The target is an archaeal protein containing a dinitrogenase iron-molybdenum cofactor biosynthesis domain, and the binder is a 112-residue nanobody.

Target sequence: MRVKIAIPVKDNEGLESVISDVFSRAKYFFIGELEKERLVESSIIENEYTSLEYGAGPLVIKMLKDKGVKVVATREIGMGASSLLKSYGIKRIQASEGTTVKELIKLIQREL

Starting nanobody: EVQLVESGGGLVQAGGSLRLSCVASGIILDNYDLAWYRQPPGNERDWVATIVYGYTFYADSVKGRFTVSRDNAKNTLYLQMNSLEPEDTATYYCWDDNRNIWGQGTLVTVSS

Here is the predicted structure of the unmutated complex.
């Protein structure tokens, strides 16, 4: 059974990408599919909402939900976006500054 | 000074309807992240609905019964509440996500 995950990242360096300091205005999102013990598919997408003056949070959450994301690993998230995550049943995993995607995938697999 | 003032609360029988208003002063309610939250007696504040740009979002518990909208000419956010249930009893607040500003709340009591 596959679980789709999203991680806000600072750069487009694949598994070596570092988690973003911010969620809704992160420059990129790492999107991956986990099946049992492995990452079976992944991509990094640019966040089209990063430059919005207002409303980035709800729009990012809608985008992730529409992509079928079930788990998000992030450092911080605003209250509005957090409310939508909970409403959509998307699990949030707390992440630490400076963590790579590679490290976060291991954390996510342990928490699932 | 930026202020949000809710009104329209009151006592209503189950199955009834109410329309809440939130009038903003000191800001322009354009395309900002605006939300309704509610706090049932003795409980935490729960998310109800969000409007941002042309998008609306609803908690599952109110979907299909509540409608959020705004009138930019009147600088007012609305919450139309239909088919009210006793579980909808709460103090309802409007919230500006961008400035983290809350209104003072308006009490809605739904009797069986």
């Amino acid at each position: 059974m596959r679980v789709k995950i999203a991680i806000p990242v600072k750069d487009n360096e694949g598994l070596e990408s570092v988690i973003s300091d911010v969620f809704s205005r992160a420059k990129y999102f790492f999107i991956g599919e986990l099946e049992k013990e492995r990452l079976v598919e992944s991509s990094i997408i640019e966040n089209e909402y990063t430059s919005l003056e207002y409303g980035a949070g709800p729009l990012v959450i809608k985008m992730l939900k529409d992509k079928g994301v079930k788990v998000v690993a992030t450092r911080e998230i605003g209250m509005g976006a957090s409310s939508l995550l909970k409403s959509y049943g998307i699990k949030r995993i707390q992440a630490s500054e400076g963590t790579t995607v590679k490290e976060l995938i291991k954390l996510i697999q342990r928490e699932l | 000074e930026v202020q949000l003032v809710e009104s329209g609360g009151g006592l209503v029988q189950a199955g009834g309807s109410l329309r809440l208003s939130c009038v903003a002063s000191g800001i322009i309610l354009d395309n900002y992240d605006l939300a309704w939250y509610r706090q049932p007696p003795g409980n935490e504040r729960d998310w109800v609905a969000t409007i941002v740009y042309g998008y609306t979002f609803y908690a599952d518990s109110v979907k299909g019964r509540f409608t959020v909208s705004r009138d930019n000419a009147k600088n007012t956010l609305y919450l139309q509440m239909n088919s009210l249930e006793p579980e909808d009893t709460a103090t309802y607040y409007c919230w500006d996500d961008n400035r983290n500003i809350w209104g003072q709340g308006t009490l809605v009591t739904v009797s069986s």

Numbering runs sequentially along each chain. The target site combines a loop carrying L52, Y54 and G55 with a largely nonpolar helical surface that includes P58, L59, K62, M79, G80, S83 and L84. The nanobody begins with its CDRs mainly over the loop and neighbouring helix, and its framework against the stretch from target M79 to S87. All structures and outcomes here are computed predictions for the interface, not measurements.

## Candidate 1: F57L/D97I

The sequence containing F57L/D97I is predicted to bind far more loosely than the start, our initial working design. Binder F57 in CDR2 lies against target P58, K62 and L84, while D97 in CDR3 only grazes target G80. The variant has no reliable pose, so losing the aromatic ring is a plausible cause but cannot be separated from D97I.

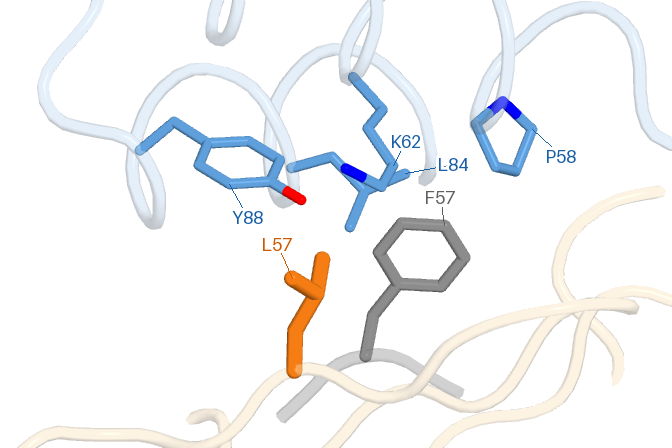
F57L beside target P58, K62, L84 and Y88, with the old side chain gray, the new one orange and target residues blue. In every panel, a dashed line is a polar contact in that particular model; the text counts only contacts that most of the models share.

## Candidate 2: Y32W/Y55W

Y32W/Y55W gives a binder expected to be looser than the working design. The tryptophans keep the tyrosines' partners, target Y54 for CDR1 position 32 and target L59 for CDR2 position 55. The larger rings reach nothing new, and the contacts do not explain the decline.

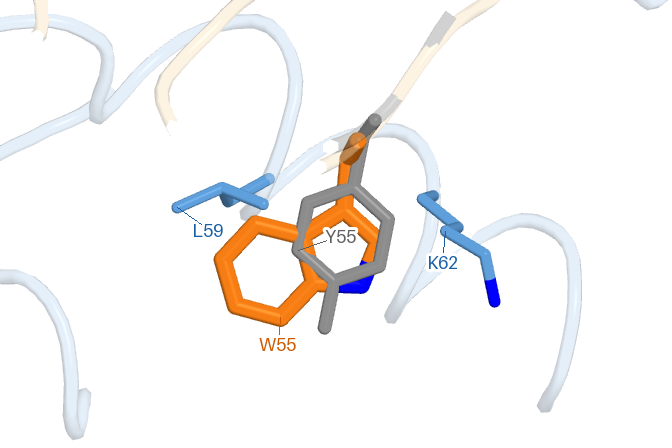
Y55W beside target L59 and K62.

## Candidate 3: Y53S/N98I

Following Y53S/N98I, predicted binding is reduced. Binder Y53 in CDR2 touches target L52, Y54 and L59 and hydrogen bonds to the Y54 backbone, whereas serine scarcely reaches Y54. In CDR3, isoleucine keeps the asparagine's contact with target Y54, making the lost tyrosine the likelier cause.

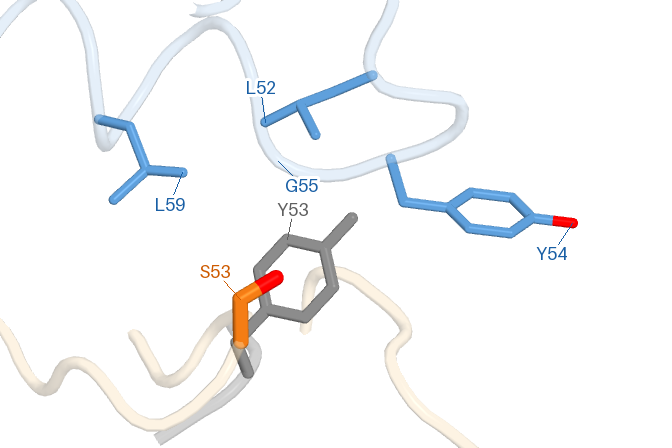
Y53S beside target L52, Y54, G55 and L59.

## Candidate 4: F57R

With F57R in place, the target is predicted to be engaged far worse than by the working design. This mutation alone leaves no dependable pose. A flexible, charged arginine presumably substitutes poorly for a ring against target P58 and L84, and it may also repel target K62.

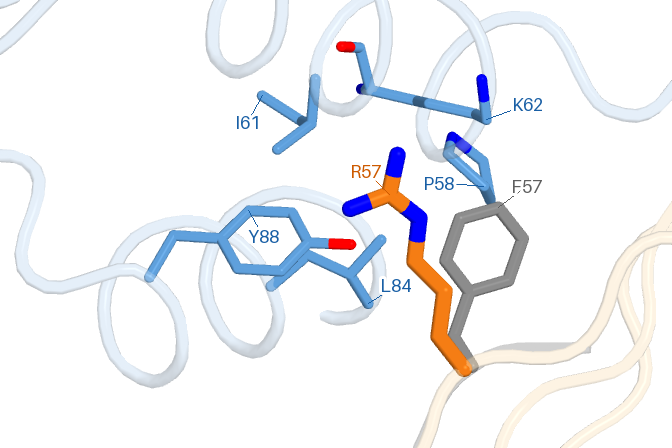
F57R laid onto the earlier design's pose, near target P58, K62 and L84.

## Candidate 5: D33E/V52D

For D33E/V52D, the computed binding outlook is strongly negative. Binder D33 in CDR1 and V52 in CDR2 both rest on target G55 and P58, and the variant cannot be placed with confidence. Burying a new carboxylate beside another acid could be costly, although the pair does not isolate either mutation.

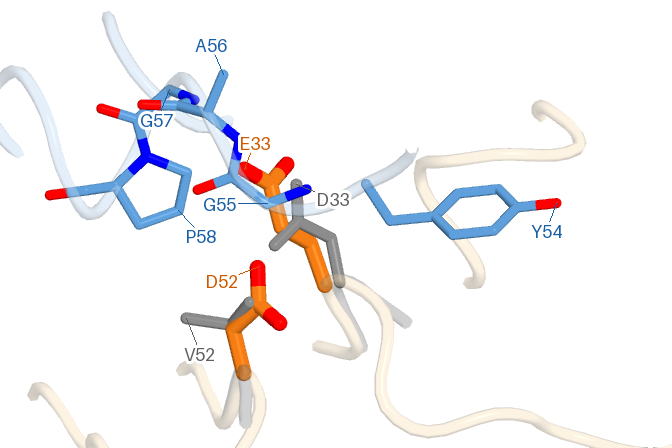
V52D and D33E laid onto the earlier design's pose, near target Y54, G55 and P58.

## Candidate 6: Y53F/Y55W

Following Y53F/Y55W, the modelled complex is far less stable. No trustworthy pose emerges. Phenylalanine lacks the hydroxyl that probably links binder Y53 to the target Y54 backbone. However, Y55W, next to target L59, also features in the weaker candidate 2, so either mutation could contribute.

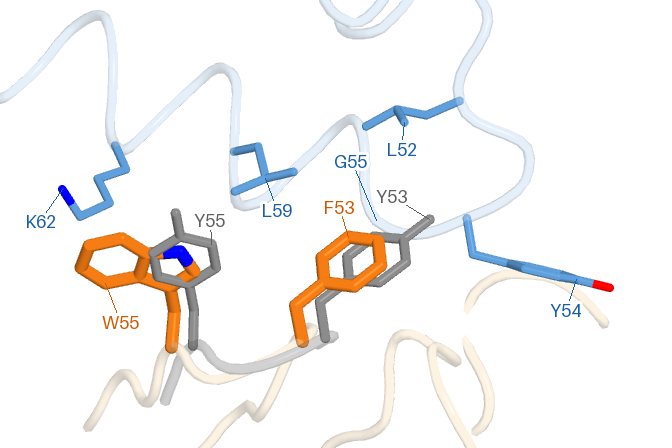
Y53F and Y55W beside target L52, Y54, L59 and K62.

## Candidate 7: V52R/F57I

The sequence containing V52R/F57I is predicted to bind far more loosely. Both CDR2 residues originally meet target P58, and the variant has no convincing pose. Arginine may be too long and polar for the valine's place against target G55, but its effect is mixed with that of removing the binder's F57 ring.

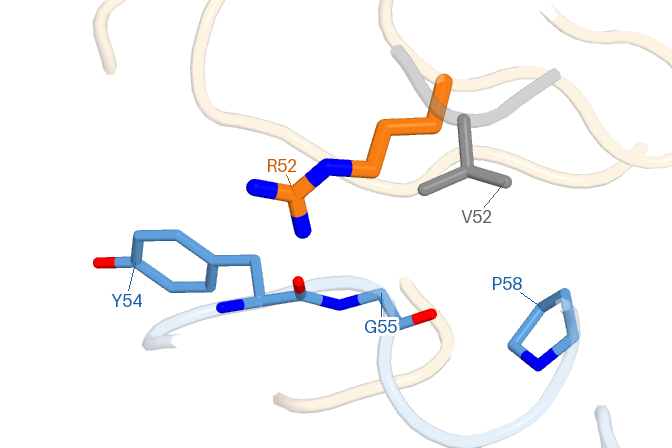
V52R laid onto the earlier design's pose, near target Y54, G55 and P58.

## Candidate 8: V52A

V52A gives a binder expected to be on par with the working design. Alanine keeps the contact with target P58 and gives up target G55, which binder Y53 now touches, perhaps in compensation. The starting sequence remains the working design.

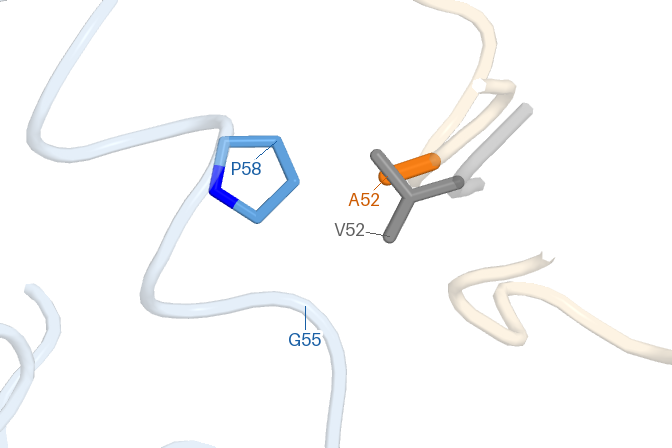
V52A beside target G55 and P58.

## Candidate 9: I28D/Y32R

Following I28D/Y32R, predicted binding is enhanced. Binder R32 still lies against target Y54, as the tyrosine does, and adds a hydrogen bond to it. Arginine suits such a partner because its flat guanidinium group offers both a packing surface and hydrogen bond donors. Binder position 28 has no lasting target contact before or after, so Y32R seems the likelier contributor. Both CDR1 mutations enter the working design.

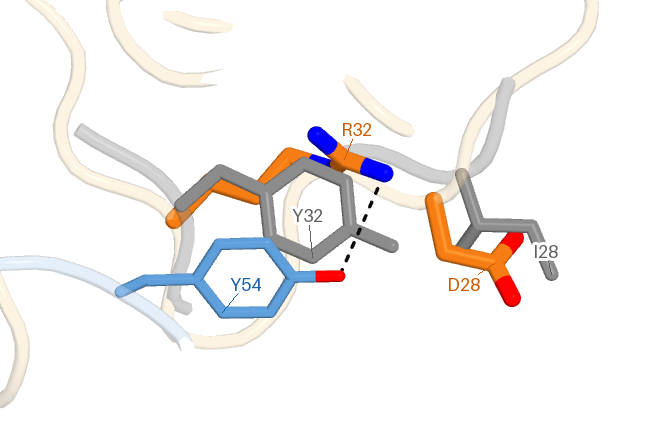
Y32R and I28D, shown with target Y54.

## Candidate 10: Y58L

With Y58L in place, the target is predicted to be engaged about as well as by the working design. Binder Y58 in CDR2 only brushes target S87, and leucine makes no consistent contact, suggesting a peripheral position. Binder D33 also loses target P58 at no evident cost. The mutation is not kept.

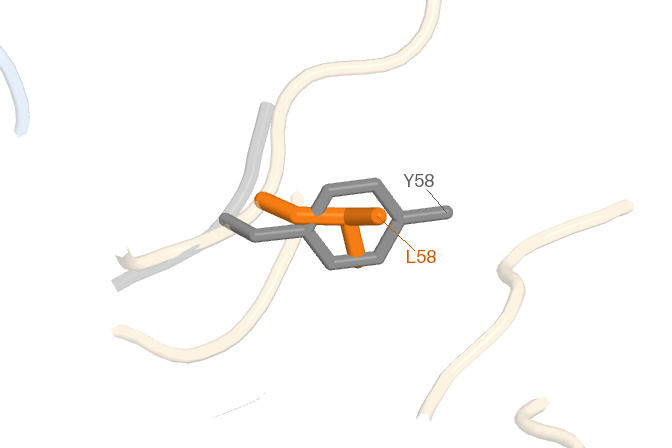
Y58L, with no target residue close enough to be drawn.

## Candidate 11: N31H

For N31H, the computed binding outlook is neutral. In CDR1, histidine settles against target Y54, which the asparagine only skims. Binder V52 gains target Y54 and binder Y53 gains target L52, but binder R32 loses its packing against Y54. These changes may cancel out, and N31 stays.

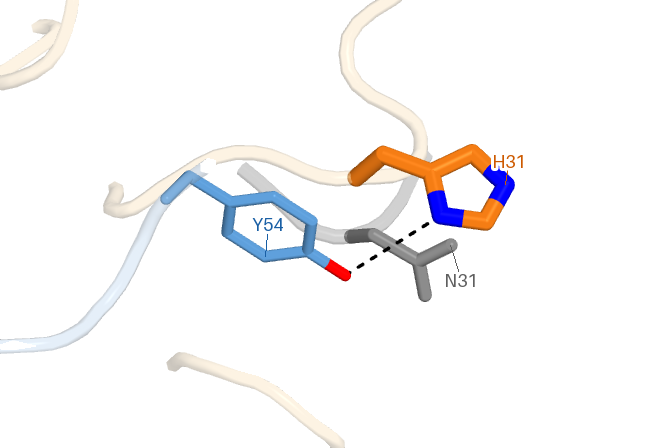
N31H beside target Y54.

## Candidate 12: D33E/F57I

Following D33E/F57I, the modelled complex is more stable. Binder E33, one methylene longer than aspartate, keeps target G55 and P58 and reaches a hydrogen bond with the G55 backbone. Binder I57 keeps target P58 and K62 while trading L84 for L59.

The framework contacts shift too: binder E44 gains a salt bridge with target K86 and binder W47 meets target Y88, while binder Y37 loses its hydrogen bond to target S83. This comparison cannot apportion credit, and both mutations join the working design. Their success also points to the charged residues at binder position 52 as the likely trouble in candidates 5 and 7.

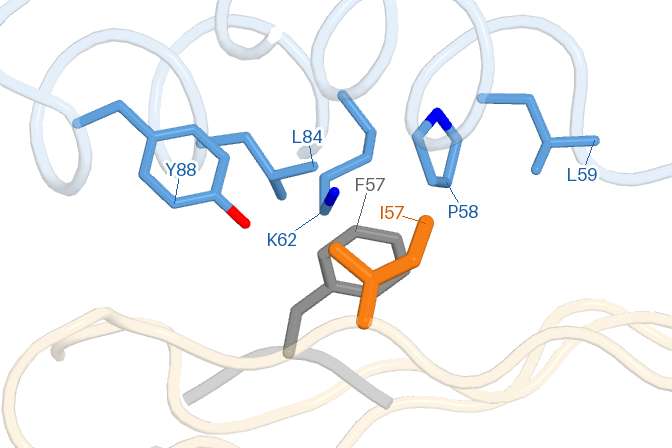
F57I beside target P58, L59, K62 and L84.

## Candidate 13: E33M/Y53F

The sequence containing E33M/Y53F is predicted to bind far more loosely. In the working design, binder E33 hydrogen bonds to the target backbone at G55, and binder Y53 does so at target E53 and Y54. The replacements preserve approximate size but remove the polar groups, which may release the target loop. With no reliable pose, that remains an inference.

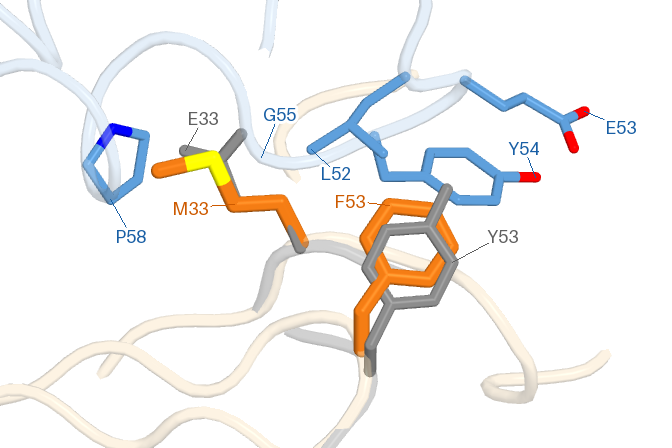
E33M and Y53F laid onto the earlier design's pose, near target E53, Y54, G55 and P58.

## Candidate 14: R32Y/I57F

R32Y/I57F gives a binder expected to be looser than the working design. Binder F57 recovers target L84, and the bond from binder Y37 to target S83 returns. Against that, hydrogen bonds to the target loop disappear: binder position 32 to Y54, binder E33 to G55, and binder Y53 to E53. The poorer hold on the loop may explain the result, though either reversion could be responsible.

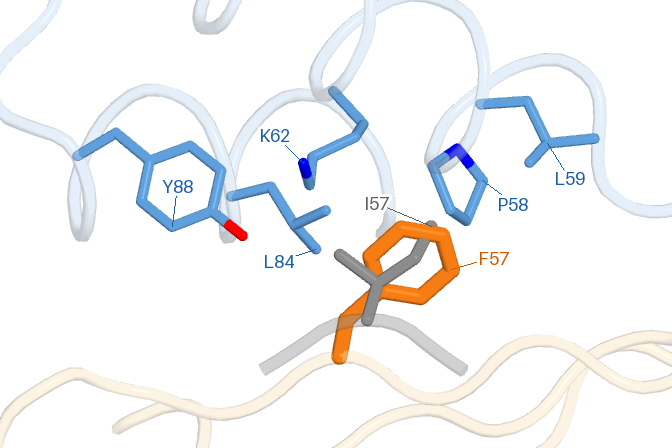
I57F beside target P58, L59, K62 and L84.

## Candidate 15: V52A

Following V52A, predicted binding is greatly reduced. The mutation that is neutral in candidate 8 now leaves no credible pose. In this background binder V52 touches target Y54, G55 and L59, so its methyl groups may supply packing that alanine cannot replace. Tolerance in one background need not carry over to another.

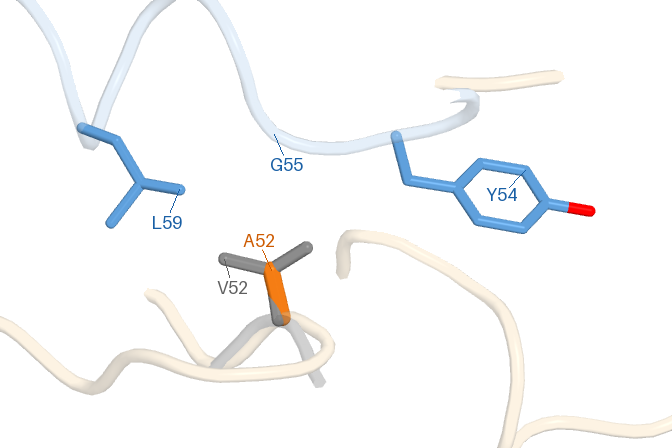
V52A laid onto the earlier design's pose, near target Y54, G55 and L59.

## Candidate 16: V52M/A59G

With V52M/A59G in place, the target is predicted to be engaged far worse. The variant's placement is too uncertain to read contacts from. Methionine may crowd the valine's space beside target Y54, G55 and L59. Binder A59 only grazes target S87 and Y88, but glycine could loosen the CDR2 backbone, so neither mutation is cleared.

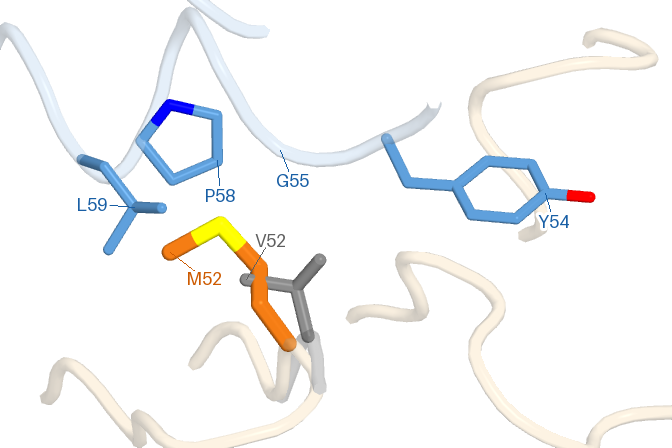
V52M laid onto the earlier design's pose, near target Y54, G55, P58 and L59.

## Candidate 17: I57F

For I57F, the computed binding outlook is positive. Phenylalanine keeps target P58 and K62 and reaches L84 in place of L59. Binder Y37 regains its hydrogen bond to target S83, and binder N31 meets target Y54. These gains apparently outweigh losing the binder's E33 hydrogen bond, E44 salt bridge and W47 contact with target Y88. F57 returns to the working design.

This sequence differs from candidate 14 only at binder position 32, which isolates arginine as better than tyrosine there. It differs from candidate 9 only by D33E, so glutamate also helps, even without its bond to the target backbone.

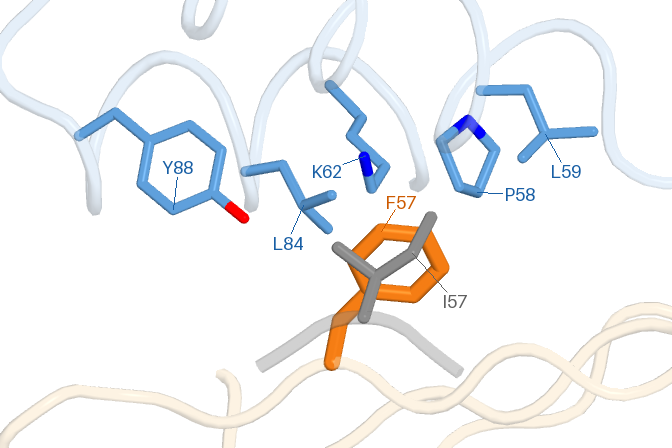
I57F beside target P58, K62, L84 and Y88.

## Candidate 18: D30K

Following D30K, the modelled complex is about equally stable. Aspartate and lysine alike make only glancing contact with target Y54, so charge at this edge of CDR1 seems to matter little. The mutation is not kept.

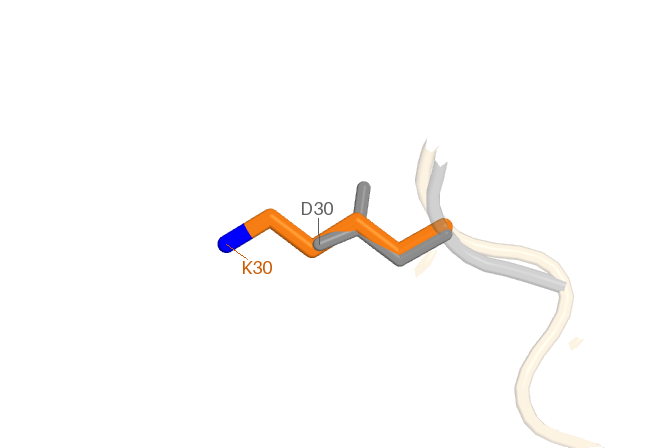
D30K, with no target residue close enough to be drawn.

## The final design

The best design overall is candidate 17, which carries I28D/Y32R/D33E relative to the start. It is predicted to bind far better than the starting nanobody, with a confidently modelled interface.

Final nanobody: EVQLVESGGGLVQAGGSLRLSCVASGIDLDNRELAWYRQPPGNERDWVATIVYGYTFYADSVKGRFTVSRDNAKNTLYLQMNSLEPEDTATYYCWDDNRNIWGQGTLVTVSS

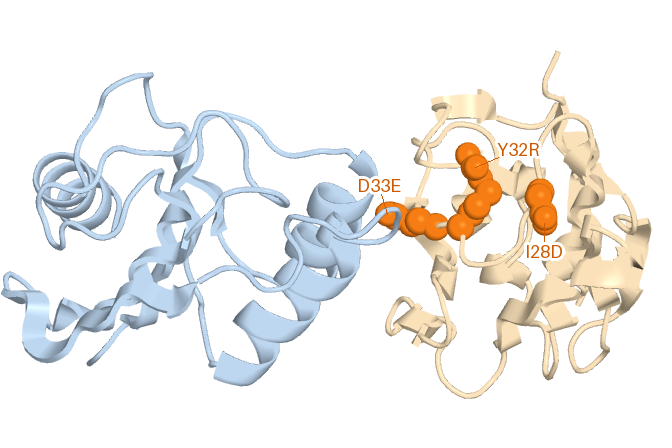
The whole final complex, with the target pale blue, the binder pale orange and side chains that differ from the start as orange spheres.

## What this target wants

At the target's Y54 and G55 loop, the predictions favor side chains that combine packing with polar groups: arginine at binder position 32, glutamate at 33 and tyrosine at 53. Beside them they favor a compact, nonpolar valine at 52. Across target P58, K62 and L84, they prefer phenylalanine at binder position 57, with isoleucine a workable second. The binder's Y55 covers target L59, its Y37 and W47 meet the surface around target S83, and its W95 and W102 cover target M79, although of these only Y55 is varied.

The predictions argue against arginine at binder position 57 and against shrinking V52 in the improved background. Charged or longer residues at 52, replacements for Y53 and tryptophan at 55 also look unfavorable, though each appears only alongside another mutation. The substitutions tried at binder positions 30, 31 and 58 make little difference, and the contribution of I28D remains unresolved.